Biochemist: The target is preprotein translocase subunit SecA from Bacillaceae, possibly just one domain: MIVVKYLENNDHVLSQLVQQIPSGDNVIIKGRKADILGVDKVNEELYHINIAFKKKPKQNEKDSKKK

The starting antibody Fv, numbered sequentially along each chain, is: VH: QVQLQQPGAELVMPGASVKLSCKASGYTFTGGDIHWVKQRPGEGLEWIGEIGTYTGDTNDNQKFKGKATLTVDKSSSTAYMQLSSLTSEDSAVYYCARTGNSPLLLYLMLYWGQGTSVTVSS VL: DIQMTQSPSSLSASLGGKVTITCKASQDILNFLAWYQHKPGKGPRLLIHYASTLLPGIPSRFSGSGSGRDYSFSISNLEPVDIATYYCLQNPILSTFGAGTKLELK

This is the structural model for those sequences.
Amino acid sequence: MIVVKYLENNDHVLSQLVQQIPSGDNVIIKGRKADILGVDKVNEELYHINIAFKKKPKQNEKDSKKK
Amino acid sequence: QVQLQQPGAELVMPGASVKLSCKASGYTFTGGDIHWVKQRPGEGLEWIGEIGTYTGDTNDNQKFKGKATLTVDKSSSTAYMQLSSLTSEDSAVYYCARTGNSPLLLYLMLYWGQGTSVTVSS
Amino acid sequence: DIQMTQSPSSLSASLGGKVTITCKASQDILNFLAWYQHKPGKGPRLLIHYASTLLPGIPSRFSGSGSGRDYSFSISNLEPVDIATYYCLQNPILSTFGAGTKLELK
């Protein structure tokens, strides 16, 4: 058993007890898809998984097609 | 030097809401977490939850769902906890705490405010 | 949900003596156990993390040990400044405090 801490920009998103670290290049956390940017072993019982959530569409910023 | 500033006291009416502040200084606010902890008179410490200062994501003690709502304002370097539908059971001291900056300290409540004493009066 | 059972609830001891406080977790917490000191009117102070690692500046008369579900905290050579309530804390998977141990001097 090990602890996996999911981090985005050094912010703690979620921690889990798992048998092994996740494999692959993305993960679902709190119902949101995130890309795995890297895995850091902190000690024998703790790994950091660096992630980036998929970007949300901006409501108050419109994509101007011209100008 | 990391400092967390909390108001000393809040006097509030039953049934109302209160928004407690935790203003950070002496470090870069984003990155790391702010935790909130409750202590009723004569009782022990009780963890309420945590919020990421960059993402705004929360991890909450299920006991406080519907009671406590955690937010952050990056522009003012301030974390907030709103307590809703106040009763006498909510009369307590509320602490905020911040994690350290190294990998081994990112999960530890290392820097603490002095606490806000909330009194819910009839 | 992880529960922490801290014993005893209170202690009375003499200056220069030694006390030991225990915490038992409801499941294996992989040494992710911290010890805090709390004095009235102040925020809690972190003393020990990862079961046995002292924070910088914490005197060596404070110590922690244990593994799995069973953890201990000791203060040797007790001083008047050690009068406080002590808490264990399980983290980082959500956080759970023990009920606390109030230390008094005789």
């Amino acid at each position: 058993m090990i602890v996996v801490k999911y981090l985005e920009n050094n912010d703690h998103v979620l921690s889990q007890l798992v048998q092994q670290i996740p494999s692959g290049d993305n993960v679902i956390i709190k119902g949101r898809k995130a890309d795995i940017l890297g895995v850091d072993k902190v000690n024998e019982e703790l790994y950091h998984i660096n992630i980036a959530f998929k970007k949300k569409p901006k409501q108050n910023e419109k994509d101007s097609k011209k100008k | 030097q990391v400092q967390l500033q909390q108001p000393g006291a809040e006097l509030v009416m039953p049934g109302a809401s209160v928004k407690l502040s935790c203003k950070a200084s002496g470090y870069t606010f984003t990155g790391g977490d702010i935790h909130w902890v409750k202590q009723r008179p004569g009782e022990g410490l009780e963890w309420i939850g945590e919020i990421g200062t960059y993402t705004g994501d929360t991890n909450d003690n299920q006991k406080f769902k519907g009671k406590a709502t955690l937010t952050v304002d990056k522009s003012s370097s301030t974390a907030y906890m709103q307590l809703s539908s106040l009763t006498s059971e909510d009369s307590a001291v509320y602490y905020c705490a911040r994690t350290g900056n190294s990998p081994l300290l990112l999960y530890l409540m290392l820097y603490w405010g002095q606490g806000t004493s909330v009194t819910v009066s009839s | 949900d992880i529960q922490m059972t801290q014993s005893p609830s209170s202690l009375s001891a003499s200056l220069g003596g030694k006390v030991t406080i225990t915490c038992k977790a409801s499941q294996d917490i992989l040494n992710f156990l911290a010890w805090y000191q709390h004095k009235p009117g102040k925020g809690p102070r972190l003393l020990i993390h990862y079961a046995s690692t002292l924070l910088p500046g914490i005197p060596s008369r404070f110590s922690g040990s244990g593994s799995g579900r069973d953890y201990s905290f000791s203060i040797s050579n007790l001083e008047p400044v050690d009068i406080a309530t002590y808490y264990c804390l399980q983290n980082p998977i959500l956080s759970t405090f023990g009920a606390g141990t109030k230390l008094e001097l005789k």

Structural biologist: Every structure and outcome here is computed, not measured.

Biochemist: I'm tempted to drop the mutant with heavy G52->K and heavy T55->Y. Would I miss a better binder?

Structural biologist: No, predicted binding falls sharply. In CDR-H2, heavy G52 grazes target D11, while heavy T55 rests against target E8 and D11, its backbone hydrogen-bonding to D11. The mutant can't be placed reliably. Larger side chains may crowd this loop, but neither edit can be blamed alone.

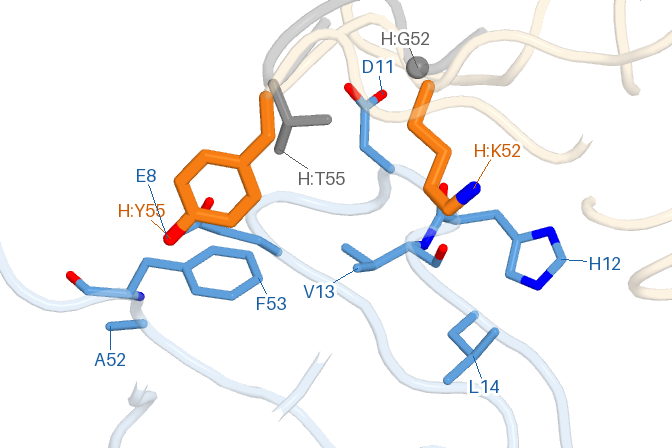
Heavy G52->K and T55->Y overlaid on the incumbent's pose near target E8, D11 and H12, with old side chains gray, new ones orange and target residues blue. Each close-up shows one of several predicted models, with close polar atoms joined by dashes; the discussion ignores those that don't recur across predictions.

Biochemist: I only have budget for improvements. Does light P92->A qualify?

Structural biologist: It doesn't; predicted binding drops steeply. This CDR-L3 proline only brushes target V3 and S15, and the alanine mutant has no trustworthy pose. Such faint contacts don't explain the loss; perhaps alanine leaves the loop too flexible.

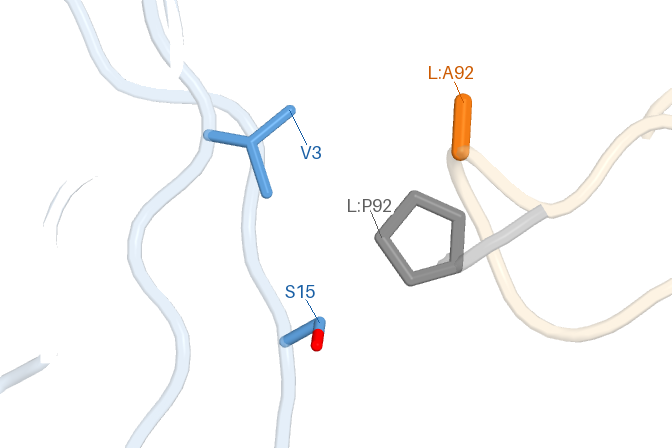
Light P92->A overlaid on the incumbent's pose, beside target V3 and S15.

Biochemist: Is binding lost with heavy G52->R?

Structural biologist: Yes, the predicted decline is large. Unlike glycine, arginine lies against target D11, H12 and V13 and forms a salt bridge with D11. But heavy G32 in CDR-H1 loses its backbone hydrogen bonds to target N10 and D11. I infer that the added bulk disrupts a close backbone fit.

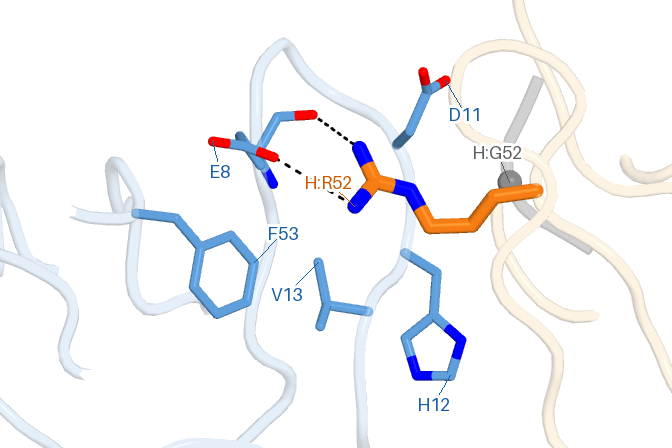
Heavy G52->R near target D11, H12 and V13.

Biochemist: Would heavy N59->S help or hurt the interaction?

Structural biologist: Hurt, and badly, in the prediction. This CDR-H2 asparagine hydrogen-bonds to target K30 and the backbone of target V13. Serine bonds to target H12 instead, and light P92 settles against target V3. The shorter side chain probably can't span asparagine's partners.

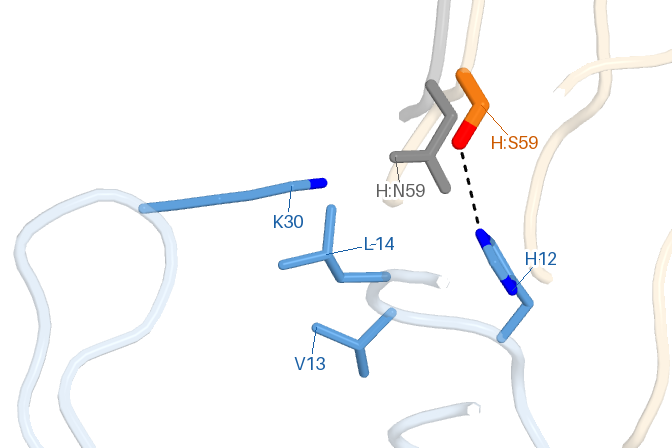
Heavy N59->S with target H12, V13 and K30.

Biochemist: Is binding preserved with heavy Y54->A?

Structural biologist: Preserved and improved, by prediction, so this becomes the incumbent. Alanine gives up tyrosine's packing and hydrogen bond with target N9 but keeps the backbone bond to target D11. Meanwhile heavy E50 nestles against target H12, and heavy D57 gains a salt bridge with target K30. Removing the ring may let CDR-H2 seat better.

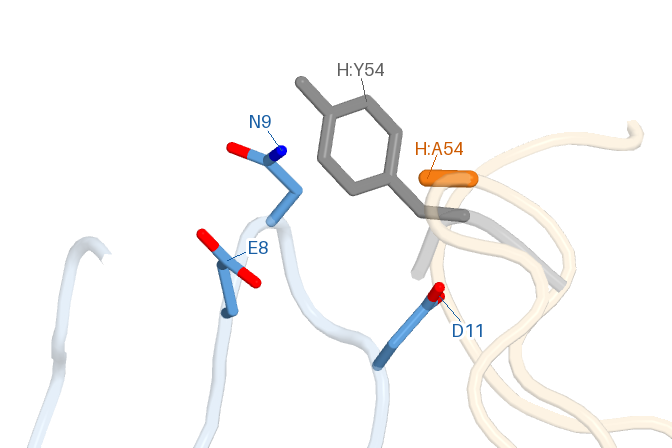
Heavy Y54->A beside target E8, N9 and D11.

Biochemist: I'm worried heavy D57->L with heavy Y107->V might wreck binding. Should I be?

Structural biologist: No, predicted binding improves, and both edits carry forward. Heavy 57 trades its salt bridge with target K30 for contact with target V13 and F53, a hydrophobic patch that should suit leucine. In CDR-H3, valine keeps tyrosine's contact with target K5 and exchanges target L46 for H12. I can't divide the credit.

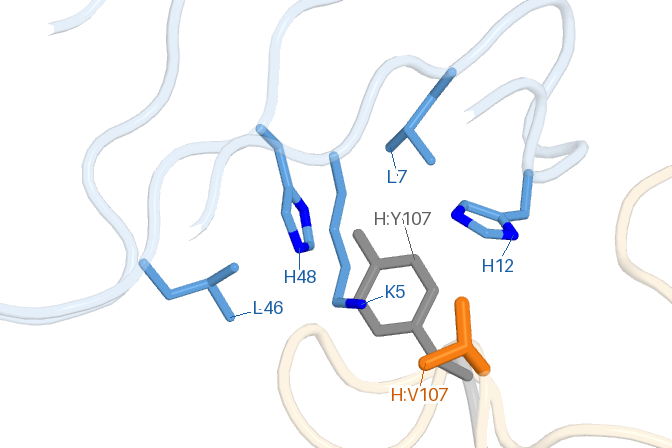
Heavy Y107->V among target K5, H12 and L46.

Biochemist: If I drop heavy D33->N from the panel, do I miss a better binder?

Structural biologist: Yes, keep it; it's predicted to bind better and becomes the incumbent. The CDR-H1 aspartate sits close to target D11, another negative charge. Asparagine still lies against target H12 and hydrogen-bonds to its backbone, so the gain probably comes from removing repulsion while keeping the shape.

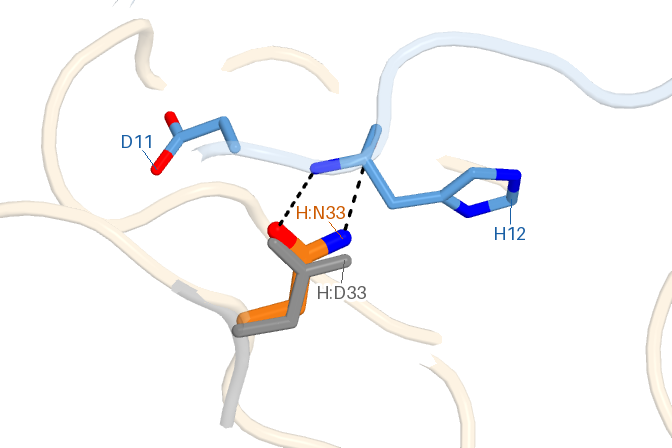
Heavy D33->N beside target D11 and H12.

Biochemist: Does heavy N33->S with light P92->Q earn a share of my budget?

Structural biologist: No, computed binding goes down a long way. In the incumbent, heavy N33 holds target H12, and the backbone of light P92 hydrogen-bonds to target K5. The mutant's pose is too uncertain to show what replaces those contacts, and either edit could be responsible.

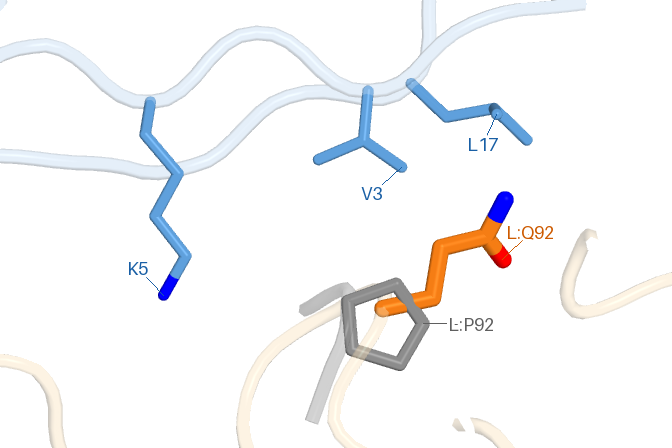
Light P92->Q near target V3, K5 and L17.

Biochemist: Do we lose binding with heavy T55->F and heavy P103->V?

Structural biologist: Yes, predicted binding declines. Phenylalanine adds contact with target N9 but lacks threonine's side-chain hydrogen bond to target D11. In CDR-H3, valine still meets target V42 but loses proline's backbone bond to target H48, and heavy L106 leaves target L7 and H48. Either loop could account for the decline.

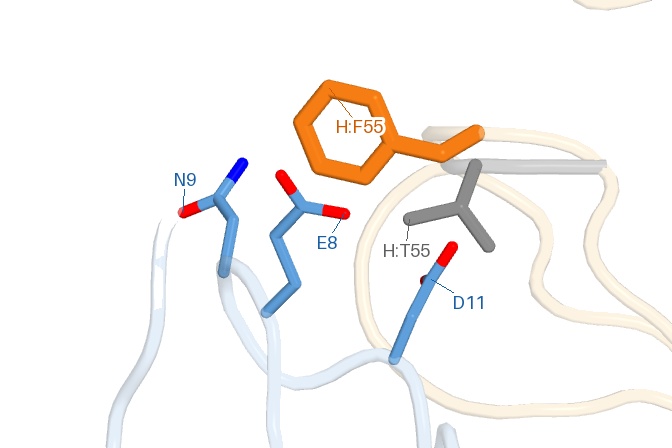
Heavy T55->F with target E8, N9 and D11.

Biochemist: Would heavy A54->P with heavy V107->L help or hurt?

Structural biologist: Hurt, with a large predicted loss. Leucine meets target K5 and H12 just as valine does. Proline touches target D11 but loses alanine's backbone bond to it, as expected without an amide hydrogen. Heavy T55 also loses contacts with D11, and heavy G32 its bond to target N10. I suspect proline, though it isn't isolated.

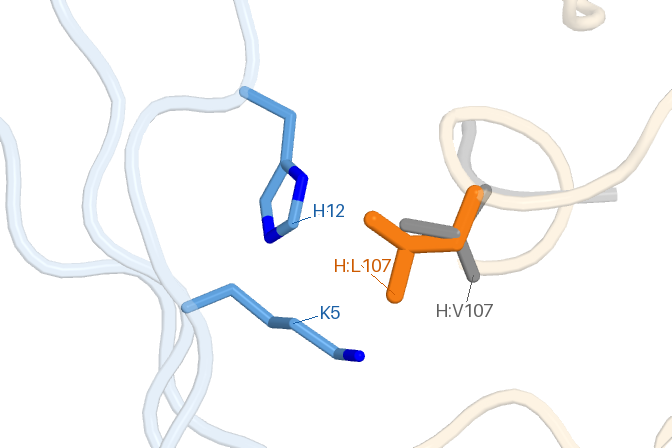
Heavy V107->L beside target K5 and H12.

Biochemist: Is binding preserved with heavy N33->K and heavy T55->N?

Structural biologist: No, it's predicted to weaken. Lysine adds a hydrogen bond to target H12, but asparagine only skims target D11, where threonine is firmly bonded. Heavy G32, E50 and T53 lose bonds to target N10, H12 and D11, respectively. Together, the edits seem to loosen the surrounding network.

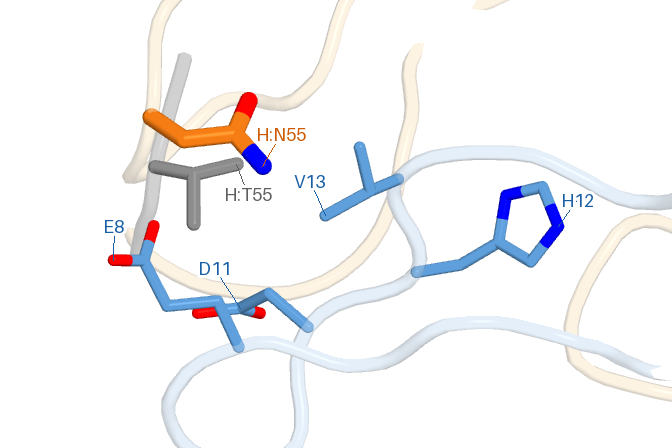
Heavy T55->N near target E8, D11, H12 and V13.

Biochemist: Should I worry about heavy N33->L with heavy G52->R?

Structural biologist: Yes, binding is predicted to worsen greatly. Leucine touches target H12 but can't hydrogen-bond as asparagine does. Arginine, replacing glycine, forms salt bridges with target E8 and D11, yet heavy G32, T53 and A54 lose backbone bonds to target N10 or D11. That echoes arginine alone: charge pairing apparently can't repay a disturbed backbone fit.

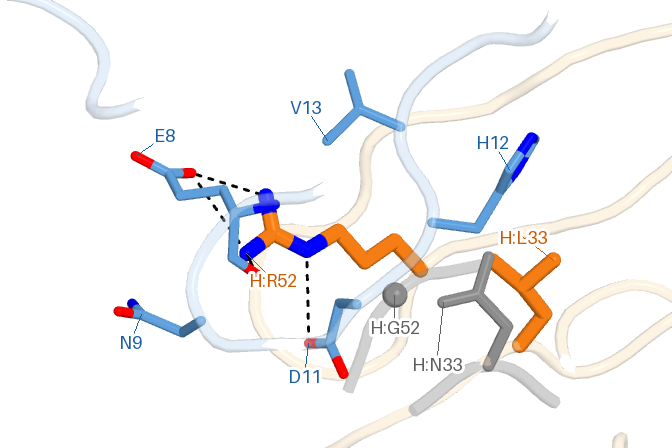
Heavy G52->R and N33->L near target E8, D11 and H12.

Biochemist: Would dropping heavy A54->Y with heavy V107->Y cost me a better binder?

Structural biologist: No, predicted binding is about the same, so the incumbent stays. Heavy Y54 regains its bond to target N9, and heavy Y107 adds contact with target L46 and a hydrogen bond to target H48. However, heavy L57 leaves target V13, and heavy L106 leaves H48. Gains and losses may cancel, so small side chains aren't obligatory here.

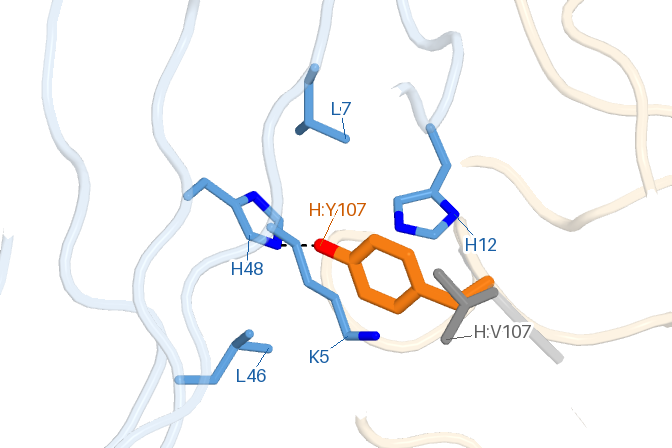
Heavy V107->Y among target K5, H12, L46 and H48.

Biochemist: Does light P92->V qualify as an improvement?

Structural biologist: It doesn't; predicted binding is flat. Proline's backbone bond to target K5 gives way to valine's contact with target L17, which light I93 relinquishes. So proline isn't essential in this background. Branched valine might support the loop better than alanine, though those mutants come from different incumbents.

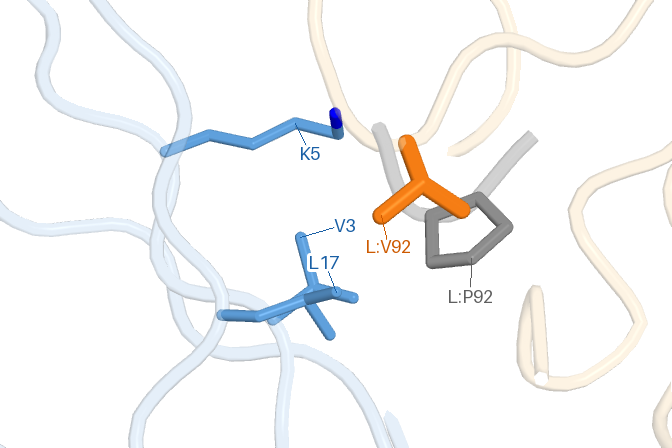
Light P92->V with target V3, K5 and L17.

Biochemist: Is binding lost with heavy P103->S?

Structural biologist: No, it's preserved in the prediction, without a gain. Serine keeps both the contact with target V42 and the backbone bond to target H48. Those interactions may matter more than the proline ring.

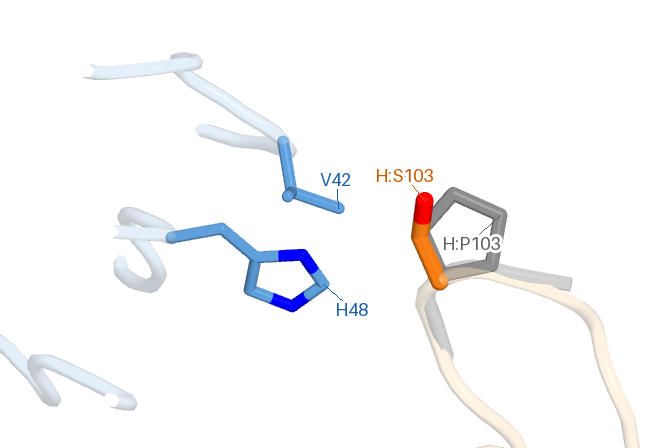
Heavy P103->S beside target V42 and H48.

Biochemist: Would heavy A54->G with heavy G56->E help or hurt?

Structural biologist: Neither, really, as modelled. Glycine retains alanine's backbone bond to target D11, and glutamate, like the glycine it replaces, hardly reaches D11. Heavy L57 shifts from target V13 to K30. The new charge is probably too peripheral to matter much.

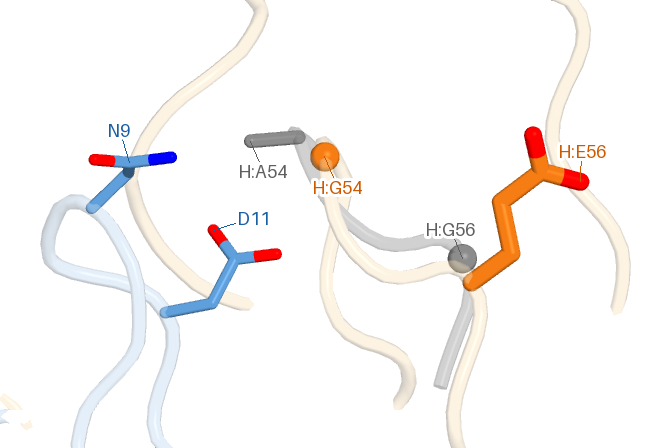
Heavy A54->G and G56->E near target N9 and D11.

Biochemist: Does binding survive heavy L106->T?

Structural biologist: Yes, it's predicted to be essentially preserved. This CDR-H3 leucine leans on target L7 and H48, whereas the smaller threonine only grazes them. That packing apparently contributes little.

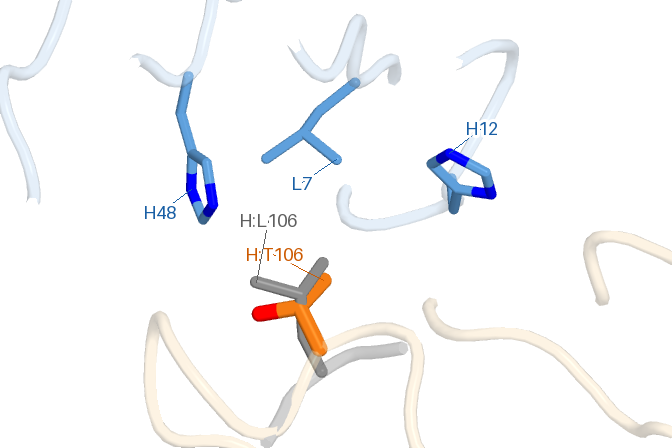
Heavy L106->T near target L7 and H48.

Biochemist: I'm worried heavy T55->V might wreck binding. Should I be?

Structural biologist: No, it's predicted to leave binding alone. Similarly shaped valine keeps the packing with target E8 and D11 and the backbone bond to D11. The hydroxyl's hydrogen bond disappears, as does heavy L57's contact with target V13. Shape seems to matter more here than the hydroxyl.

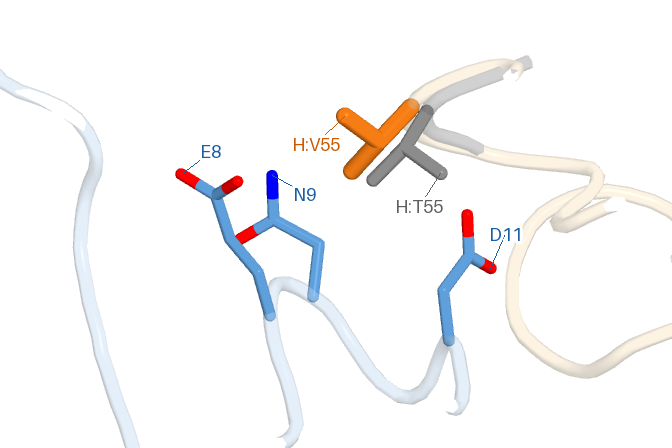
Heavy T55->V with target E8, N9 and D11.

Biochemist: Which design comes out best overall?

Structural biologist: The incumbent carrying heavy D33->N, Y54->A, D57->L and Y107->V. It's predicted to bind far better than the start, with a confidently modelled interface. Its sequence is: VH: QVQLQQPGAELVMPGASVKLSCKASGYTFTGGNIHWVKQRPGEGLEWIGEIGTATGLTNDNQKFKGKATLTVDKSSSTAYMQLSSLTSEDSAVYYCARTGNSPLLLVLMLYWGQGTSVTVSS VL: DIQMTQSPSSLSASLGGKVTITCKASQDILNFLAWYQHKPGKGPRLLIHYASTLLPGIPSRFSGSGSGRDYSFSISNLEPVDIATYYCLQNPILSTFGAGTKLELK

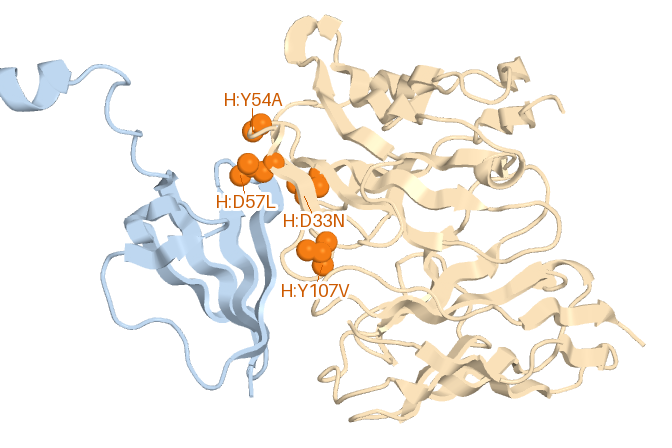
The final complex, with the target pale blue, the binder pale orange and side chains that differ from the start as orange spheres.

Biochemist: So what does this target want from a binder?

Structural biologist: The predictions favor a close fit around target N10, D11 and H12, using backbone hydrogen bonds from heavy 32 and 53 through 55. That suggests glycine at heavy 52, something compact and branched at heavy 55, and neutral asparagine at heavy 33, with heavy E50 bonding to target H12. Heavy N59 should stay to link target V13 and K30.

Alanine at heavy 54 is favored, as is leucine at heavy 57 paired with valine at heavy 107. Heavy 103 and 106 tolerate smaller polar residues, and light 92 accepts proline or valine. Light L30, F32 and I93 supply hydrophobic packing and light Y50 bonds to target N43 and E45, though no mutant tests them.

The predictions argue against a negative charge at heavy 33, serine at heavy 59, alanine at light 92 and probably proline at heavy 54. Above all, they disfavor bulk at heavy 52, even when it offers a salt bridge.